The target is UPF0102 protein DEQ75_02000 from Pseudomonadota.

Target sequence: MTKSRKKAEWNGRMAEHLVALFYRIRGYRLLHRRYRCHGGEIDLIMTRRSTFAFIEVKWRARADTPLDAVLPGPRQRRRIRAAASHFLAGIGMMEPVCRFDIVILSGWLNWLIYADTD

Starting antibody Fv, numbered sequentially along each chain: VH: QVHLVQSGSELKKPGASVKVSCKASGYTITYGAIKWVRQAPGQGLEWMGWIFEAIEGTAYAQGFTGRFVFSLDTSVDTAFLEISSLKTEDTGIYYCATIPIDPDSDSDEDLEEREVWGRGTLVTVSS VL: QSVLTQPPSASGTPGQSVNISCSGSSSNIGAGDVYWYQQLPGTAPKLLIYRNNNRPSGVPDRFSGSKSDTSASLAISGLRSEDEADYYCATRDKSLKAWLFGGGTKLTVL

Predicted starting complex, target first:
Amino acid sequence: MTKSRKKAEWNGRMAEHLVALFYRIRGYRLLHRRYRCHGGEIDLIMTRRSTFAFIEVKWRARADTPLDAVLPGPRQRRRIRAAASHFLAGIGMMEPVCRFDIVILSGWLNWLIYADTD
Amino acid sequence: QVHLVQSGSELKKPGASVKVSCKASGYTITYGAIKWVRQAPGQGLEWMGWIFEAIEGTAYAQGFTGRFVFSLDTSVDTAFLEISSLKTEDTGIYYCATIPIDPDSDSDEDLEEREVWGRGTLVTVSS
Amino acid sequence: QSVLTQPPSASGTPGQSVNISCSGSSSNIGAGDVYWYQQLPGTAPKLLIYRNNNRPSGVPDRFSGSKSDTSASLAISGLRSEDEADYYCATRDKSLKAWLFGGGTKLTVL
């Protein structure tokens, strides 16, 4: 039981590192990892040329797990938006260009990227 | 533990230039907007603008879009404010301020709680 | 002349309460969060209140902030002589795309 949970937690942290590296190769800079505030949280906050990418990283342990079981629901999407607003206010940004990305890894080589979700 | 150390007072004549420095210690200057604020003698605070290396962004408030230039040297974690063609009305204290971001922080602390100010640089422009 | 209007001065005696107002518009206080700064004589400004009503660690709970519509207020209860300072409201303005400071309020205690 704890062995299975520890593996899942390790895979999640490694997935975040790999996704951050992927965005860095594409010219993004990491601003914050695992940003939390009173009303929400975001896995990765990255930026390129005044564009802010608020990135949620999901690990899908089994390739046959339905995508709707790993995609953020309405509550988590609200929490992601709340955390993004808190972060932008905290750094004093006005009218930034924002995008909300979801990256799903099914194994280390199988990536699904939902870029610029509403 | 995070500090902004500003350069010393400057006495200049009209028409000269001045370059005020703001050195960050305790964090990497890339990760935080450096805001510049002017305070003329006996007057209030006046926001001049900001420079933020991580987003490659700079903004100047109205009235500061000409003779005022913000720059950074990230190799020494230092921000600069350069004022050219100095006028007597440029006399005042110039503050730098920031909210440092630590990308790897696990802290639940609100970012605003990290705000730091330099102690200010007095620039006197007098004939 | 300031877009954010504050009374130029305020006063009170030790132990009393004082409110310092900040009047703005729909493009600044009405659209965003209000910050308050304390500036003791000869020192840099210090953040006192952020995002309308939050106190940084180390700021006493006798300082409180509020906002309604296009106005904000800083309340200081239990006045002490060390509260004698200049107080500035600050906010972002969406129209001007700028940070704004109020004109400042000089608080005199006794």

All structures here are computed models, and the binding outcomes drawn from them are predictions rather than measurements.

## Variant 1: Four loops at once

Heavy-chain Y31V and D102L, together with light-chain Y35D and R51S, are predicted to destabilize the complex severely. In the starting design, heavy-chain Y31 rests against target L31 and light-chain R51 hydrogen-bonds to target H86, while the other two residues only graze the target. The variant yields no reliable binding geometry, so the damage cannot be traced to any one replacement.

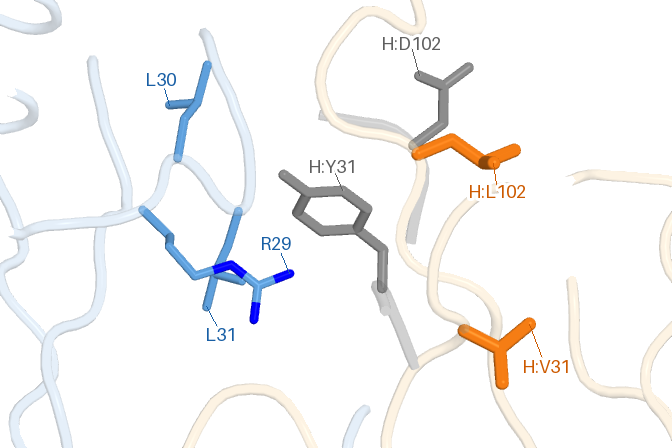
Heavy-chain Y31V and D102L near target R29, L30 and L31, with old side chains gray, new ones orange and target residues blue. Dashes in these pictures mark polar contacts in a single prediction; the text follows the consensus of the predictions, so the two can differ.

## Variant 2: Leucine in CDR-H1

Heavy-chain T30L leaves predicted stability essentially unchanged. Leucine lies against target R29 as threonine does, while heavy-chain I55 loses a backbone hydrogen bond to target S50. Extra hydrocarbon beside the arginine seems to offer little, and the starting design remains the running best.

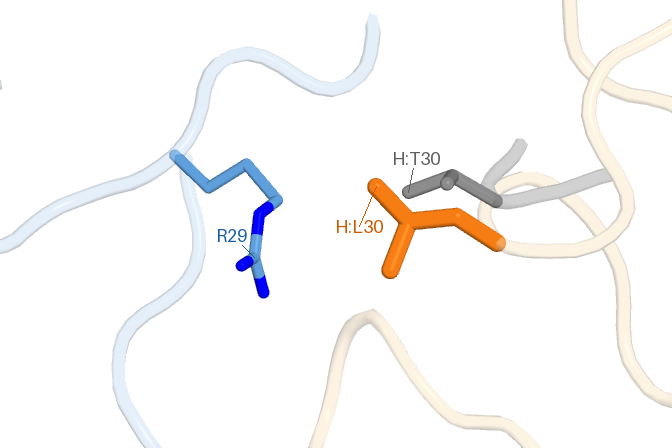
Heavy-chain T30L beside target R29.

## Variant 3: Methionine in CDR-L2

Light-chain R51M is predicted to destabilize the complex. Methionine preserves the packing against target H86 but cannot donate arginine's hydrogen bond. New hydrogen bonds elsewhere, to target R29 and M93, do not compensate, which suggests that H86 is best served by a polar partner.

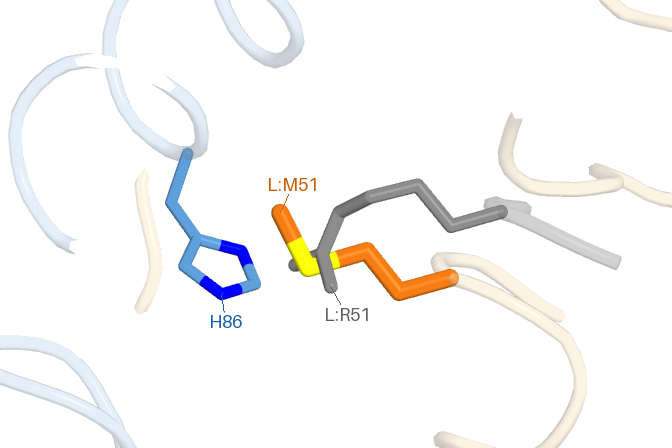
Light-chain R51M beside target H86.

## Variant 4: Tyrosine in CDR-L3

With light-chain A98Y, the modeled complex is about as stable as before. Both alanine and tyrosine merely brush target M94, so the added ring apparently finds no surface to cover. The replacement is not kept.

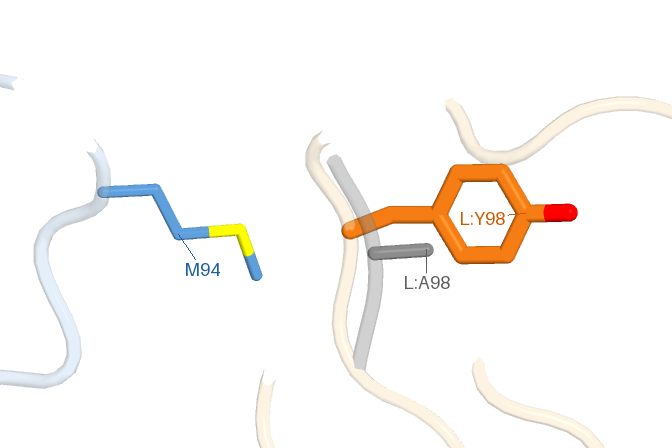
Light-chain A98Y near target M94.

## Variant 5: CDR-H1 and CDR-H3 together

Pairing heavy-chain Y31I with L111S is predicted to destabilize the complex greatly. In the running best, heavy-chain Y31 meets target L31, and heavy-chain L111 covers target Y35, F87 and G90. A small, polar serine is plausibly a poor match for that aromatic patch, but two replacements and no dependable pose leave the cause uncertain.

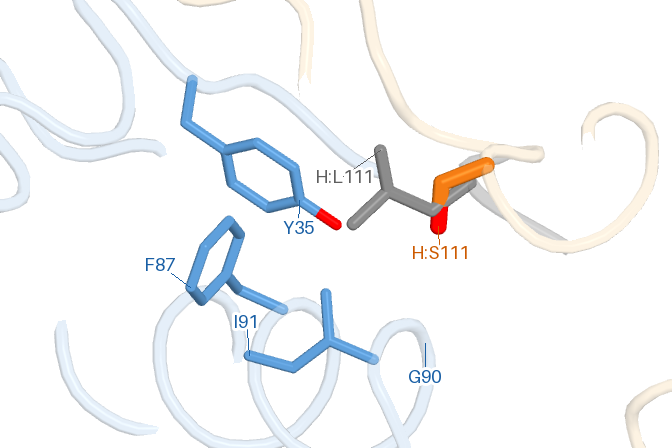
Heavy-chain L111S with target Y35, F87, G90 and I91.

## Variant 6: Proline in CDR-H3

Heavy-chain D108P has no appreciable effect on predicted stability. Aspartate only skims target R36, and proline makes no lasting contact, so the acid appears dispensable. Light-chain W99 also loses its packing against target M94. The starting design is still the running best.

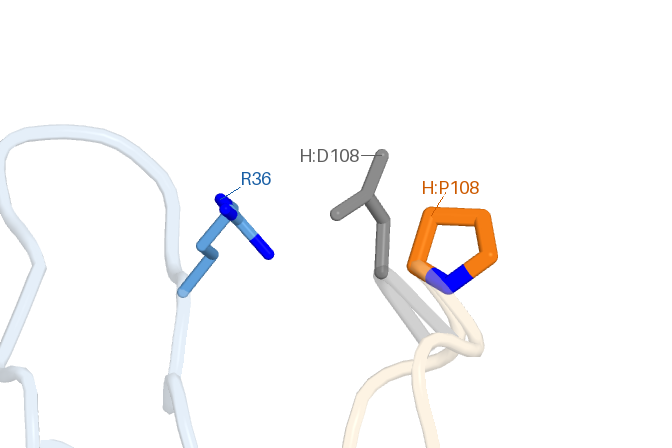
Heavy-chain D108P near target R36.

## Variant 7: Tyrosine and glycine in the heavy chain

Heavy-chain W50Y and D108G are predicted to stabilize the complex. In CDR-H2, tyrosine retains tryptophan's packing against target M93; in CDR-H3, glycine gives up a marginal contact with target R36. Light-chain R92 also gains a hydrogen bond to the backbone of target M93. A smaller ring may let that target loop settle, or glycine may relax CDR-H3, but neither replacement is tested alone. Both enter the running best.

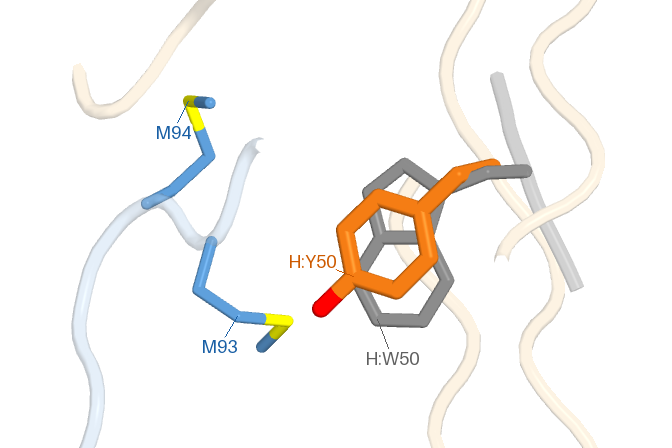
Heavy-chain W50Y beside target M93 and M94.

## Variant 8: Serine in CDR-L3

The prediction for light-chain R92S is neutral. Serine gives up arginine's hydrogen bonds to the backbone of target M93 and M94 but still touches M94, which now also meets heavy-chain framework residue W47. The added packing may offset the lost bonds. The running best is unchanged.

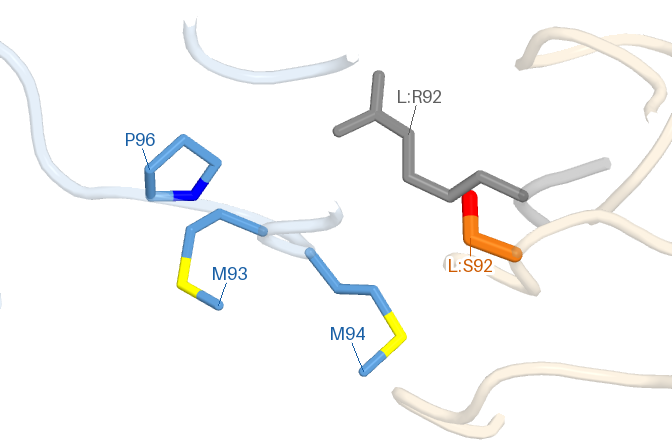
Light-chain R92S with target M93, M94 and P96.

## Variant 9: A shorter acid in CDR-H2

Heavy-chain E56D is predicted neither to stabilize nor to destabilize the complex. Glutamate grazes target R49 and S50, and aspartate grazes only S50. The charge is conserved and little contact is at stake, which probably explains the indifference. Glutamate stays.

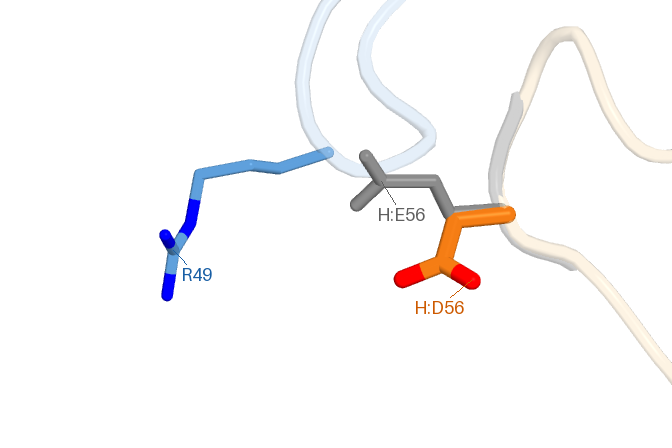
Heavy-chain E56D near target R49.

## Variant 10: Two replacements in each chain

Heavy-chain Y31R and I99V, combined with light-chain R92S and W99F, are predicted to stabilize the complex. In CDR-L3, the smaller serine and phenylalanine both keep contact with target M94, and heavy-chain W47 joins them, although the hydrogen bonds from light-chain R92 disappear. Heavy-chain V99 lightly touches target I91 as well as G90.

Heavy-chain R31 abandons tyrosine's packing against target R29 and L31, so that tyrosine is evidently not essential. Heavy-chain F52 now reaches target L31 and target F52, while heavy-chain I55 and P103 lose some contacts. Aromatic repacking may account for the gain, though no single replacement can take the credit. All four pass into the running best.

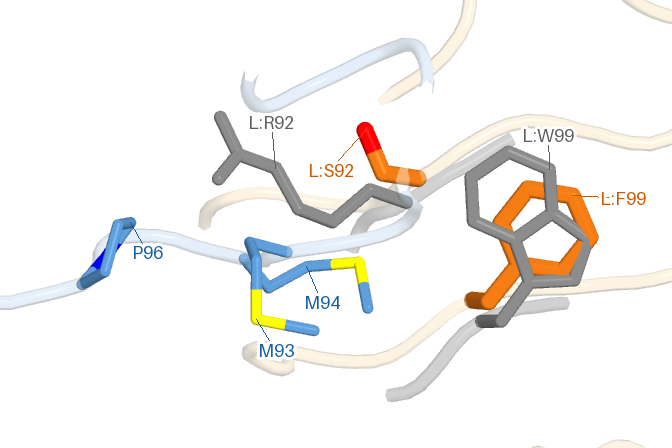
Light-chain R92S and W99F with target M93, M94 and P96.

## Variant 11: Rings and hydroxyls

Predicted destabilization follows from heavy-chain E56W, V99T, D102F and L111S. Tryptophan packs against target R49 and S50 but loses a backbone hydrogen bond with R49, and phenylalanine loses one to target H32. Threonine changes little. Serine surrenders leucine's packing against target F87 and only grazes G90. Despite new hydrogen bonds elsewhere, heavy-chain R31 also approaches the like-charged target R29. This second setback involving L111S suggests that the leucine matters, without isolating it.

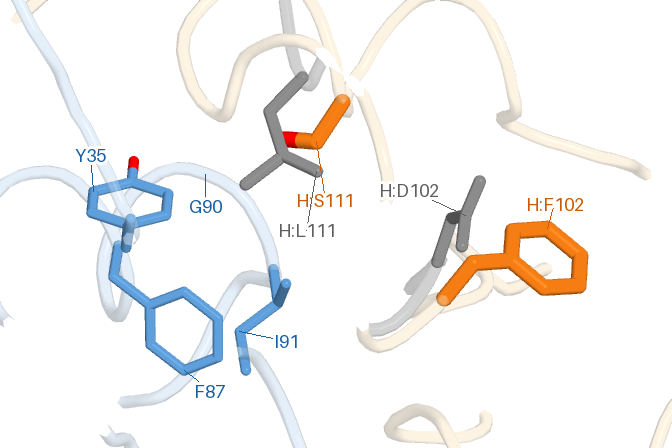
Heavy-chain L111S and D102F with target Y35, F87, G90 and I91.

## Variant 12: Relocating acidic groups

Heavy-chain T30E, D106Y and S107P with light-chain S92D are predicted to destabilize the complex sharply. Glutamate scarcely reaches target R29, tyrosine makes no steady contact, and proline settles against target R36. Aspartate retains serine's contact with target M94, placing a charge against a nonpolar side chain. Arginine is tolerated there, perhaps because its charge sits on a long, flexible arm. Heavy-chain F52 also loses its packing against target L31 and target F52. Either effect could contribute.

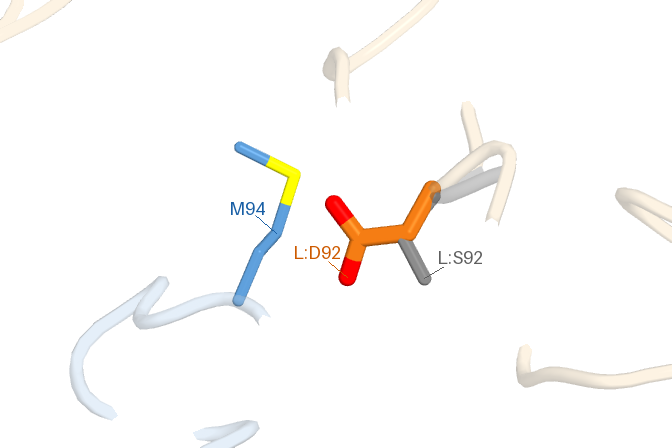
Light-chain S92D beside target M94.

## Variant 13: Histidine in CDR-H2

Heavy-chain I55H is predicted to stabilize the complex and joins the running best. Isoleucine lies against target T47, S50 and F52, whereas histidine holds no steady contact, so local interactions do not explain the gain. Elsewhere, heavy-chain Y50 gains packing and a hydrogen bond with target M94, and heavy-chain T30 gains a backbone hydrogen bond to target R29, while bonds to target T47 and H32 are lost. The benefit may come from a shift in how the antibody sits.

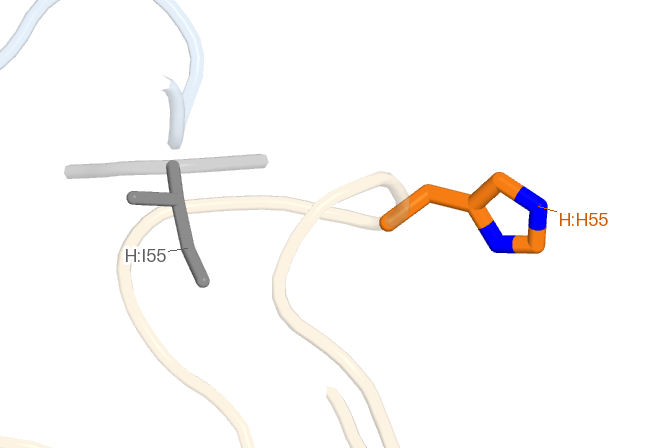
Heavy-chain I55H, with the old binder laid onto the new pose and no target residue close enough to be drawn.

## Variant 14: Two charged positions

A large destabilization is predicted for heavy-chain D104G with light-chain R51Y. Glycine removes the CDR-H3 salt bridge to target R33. Tyrosine keeps packing and a hydrogen bond with target H86 but lacks arginine's bond to its backbone. CDR-H3 also loses contacts with target Y35 and C37. The salt bridge may anchor that loop, although the two replacements cannot be disentangled.

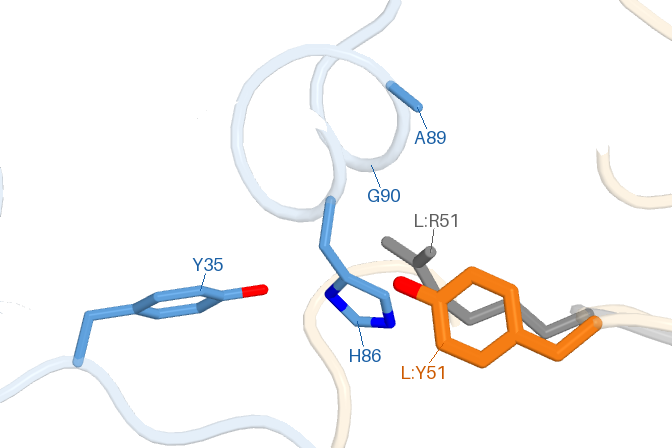
Light-chain R51Y with target Y35, H86, A89 and G90.

## Variant 15: Aspartate beside histidine

Heavy-chain E56D, now next to heavy-chain H55, again makes little difference to predicted stability. Either acid only brushes target R49 and S50, consistent with a peripheral position, and the replacement is not adopted.

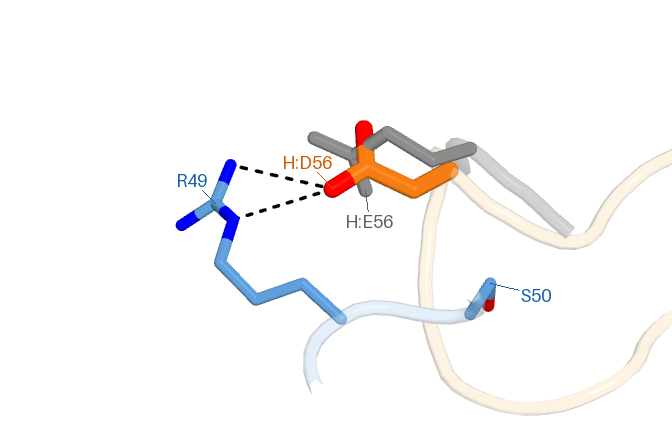
Heavy-chain E56D near target R49 and S50.

## The final design and the target's preferences

The overall best is variant 13, carrying heavy-chain Y31R, W50Y, I55H, I99V and D108G with light-chain R92S and W99F. Its complex is predicted to be far more stable than the starting one, and its interface is modeled with confidence.

Final sequence: VH: QVHLVQSGSELKKPGASVKVSCKASGYTITRGAIKWVRQAPGQGLEWMGYIFEAHEGTAYAQGFTGRFVFSLDTSVDTAFLEISSLKTEDTGIYYCATVPIDPDSDSGEDLEEREVWGRGTLVTVSS VL: QSVLTQPPSASGTPGQSVNISCSGSSSNIGAGDVYWYQQLPGTAPKLLIYRNNNRPSGVPDRFSGSKSDTSASLAISGLRSEDEADYYCATSDKSLKAFLFGGGTKLTVL

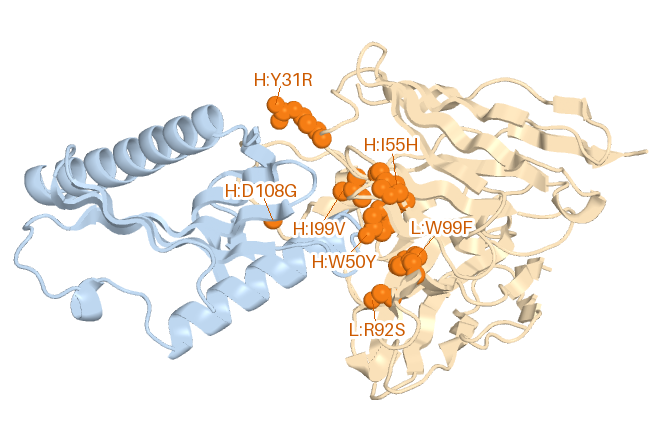
The final complex, with the target pale blue, the binder pale orange and side chains that differ from the start as orange spheres.

The predictions favor an uncharged, largely aromatic surround for the target loop at M93 and M94, supplied by heavy-chain W47, Y50 and F52 and light-chain F99, with a small serine at light-chain position 92. They also favor aliphatic side chains against the target helix: heavy-chain V99 and I101 at I91, and heavy-chain L111 at F87 and G90.

Charged partners complete the modeled interface. Light-chain R51, hydrogen-bonded to target H86, has the most direct support. Heavy-chain D104 pairs with target R33, while the salt bridges from heavy-chain E53 to target R29 and light-chain K97 to target E95 remain untested.

Extra bulk at heavy-chain position 30 or light-chain position 98 brings no predicted benefit, and histidine is preferred to isoleucine at heavy-chain position 55 despite touching less. The predictions argue against methionine at light-chain position 51 and, less certainly because the evidence comes from combined replacements, against serine at heavy-chain position 111, an acid at light-chain position 92 and removal of the acid at heavy-chain position 104.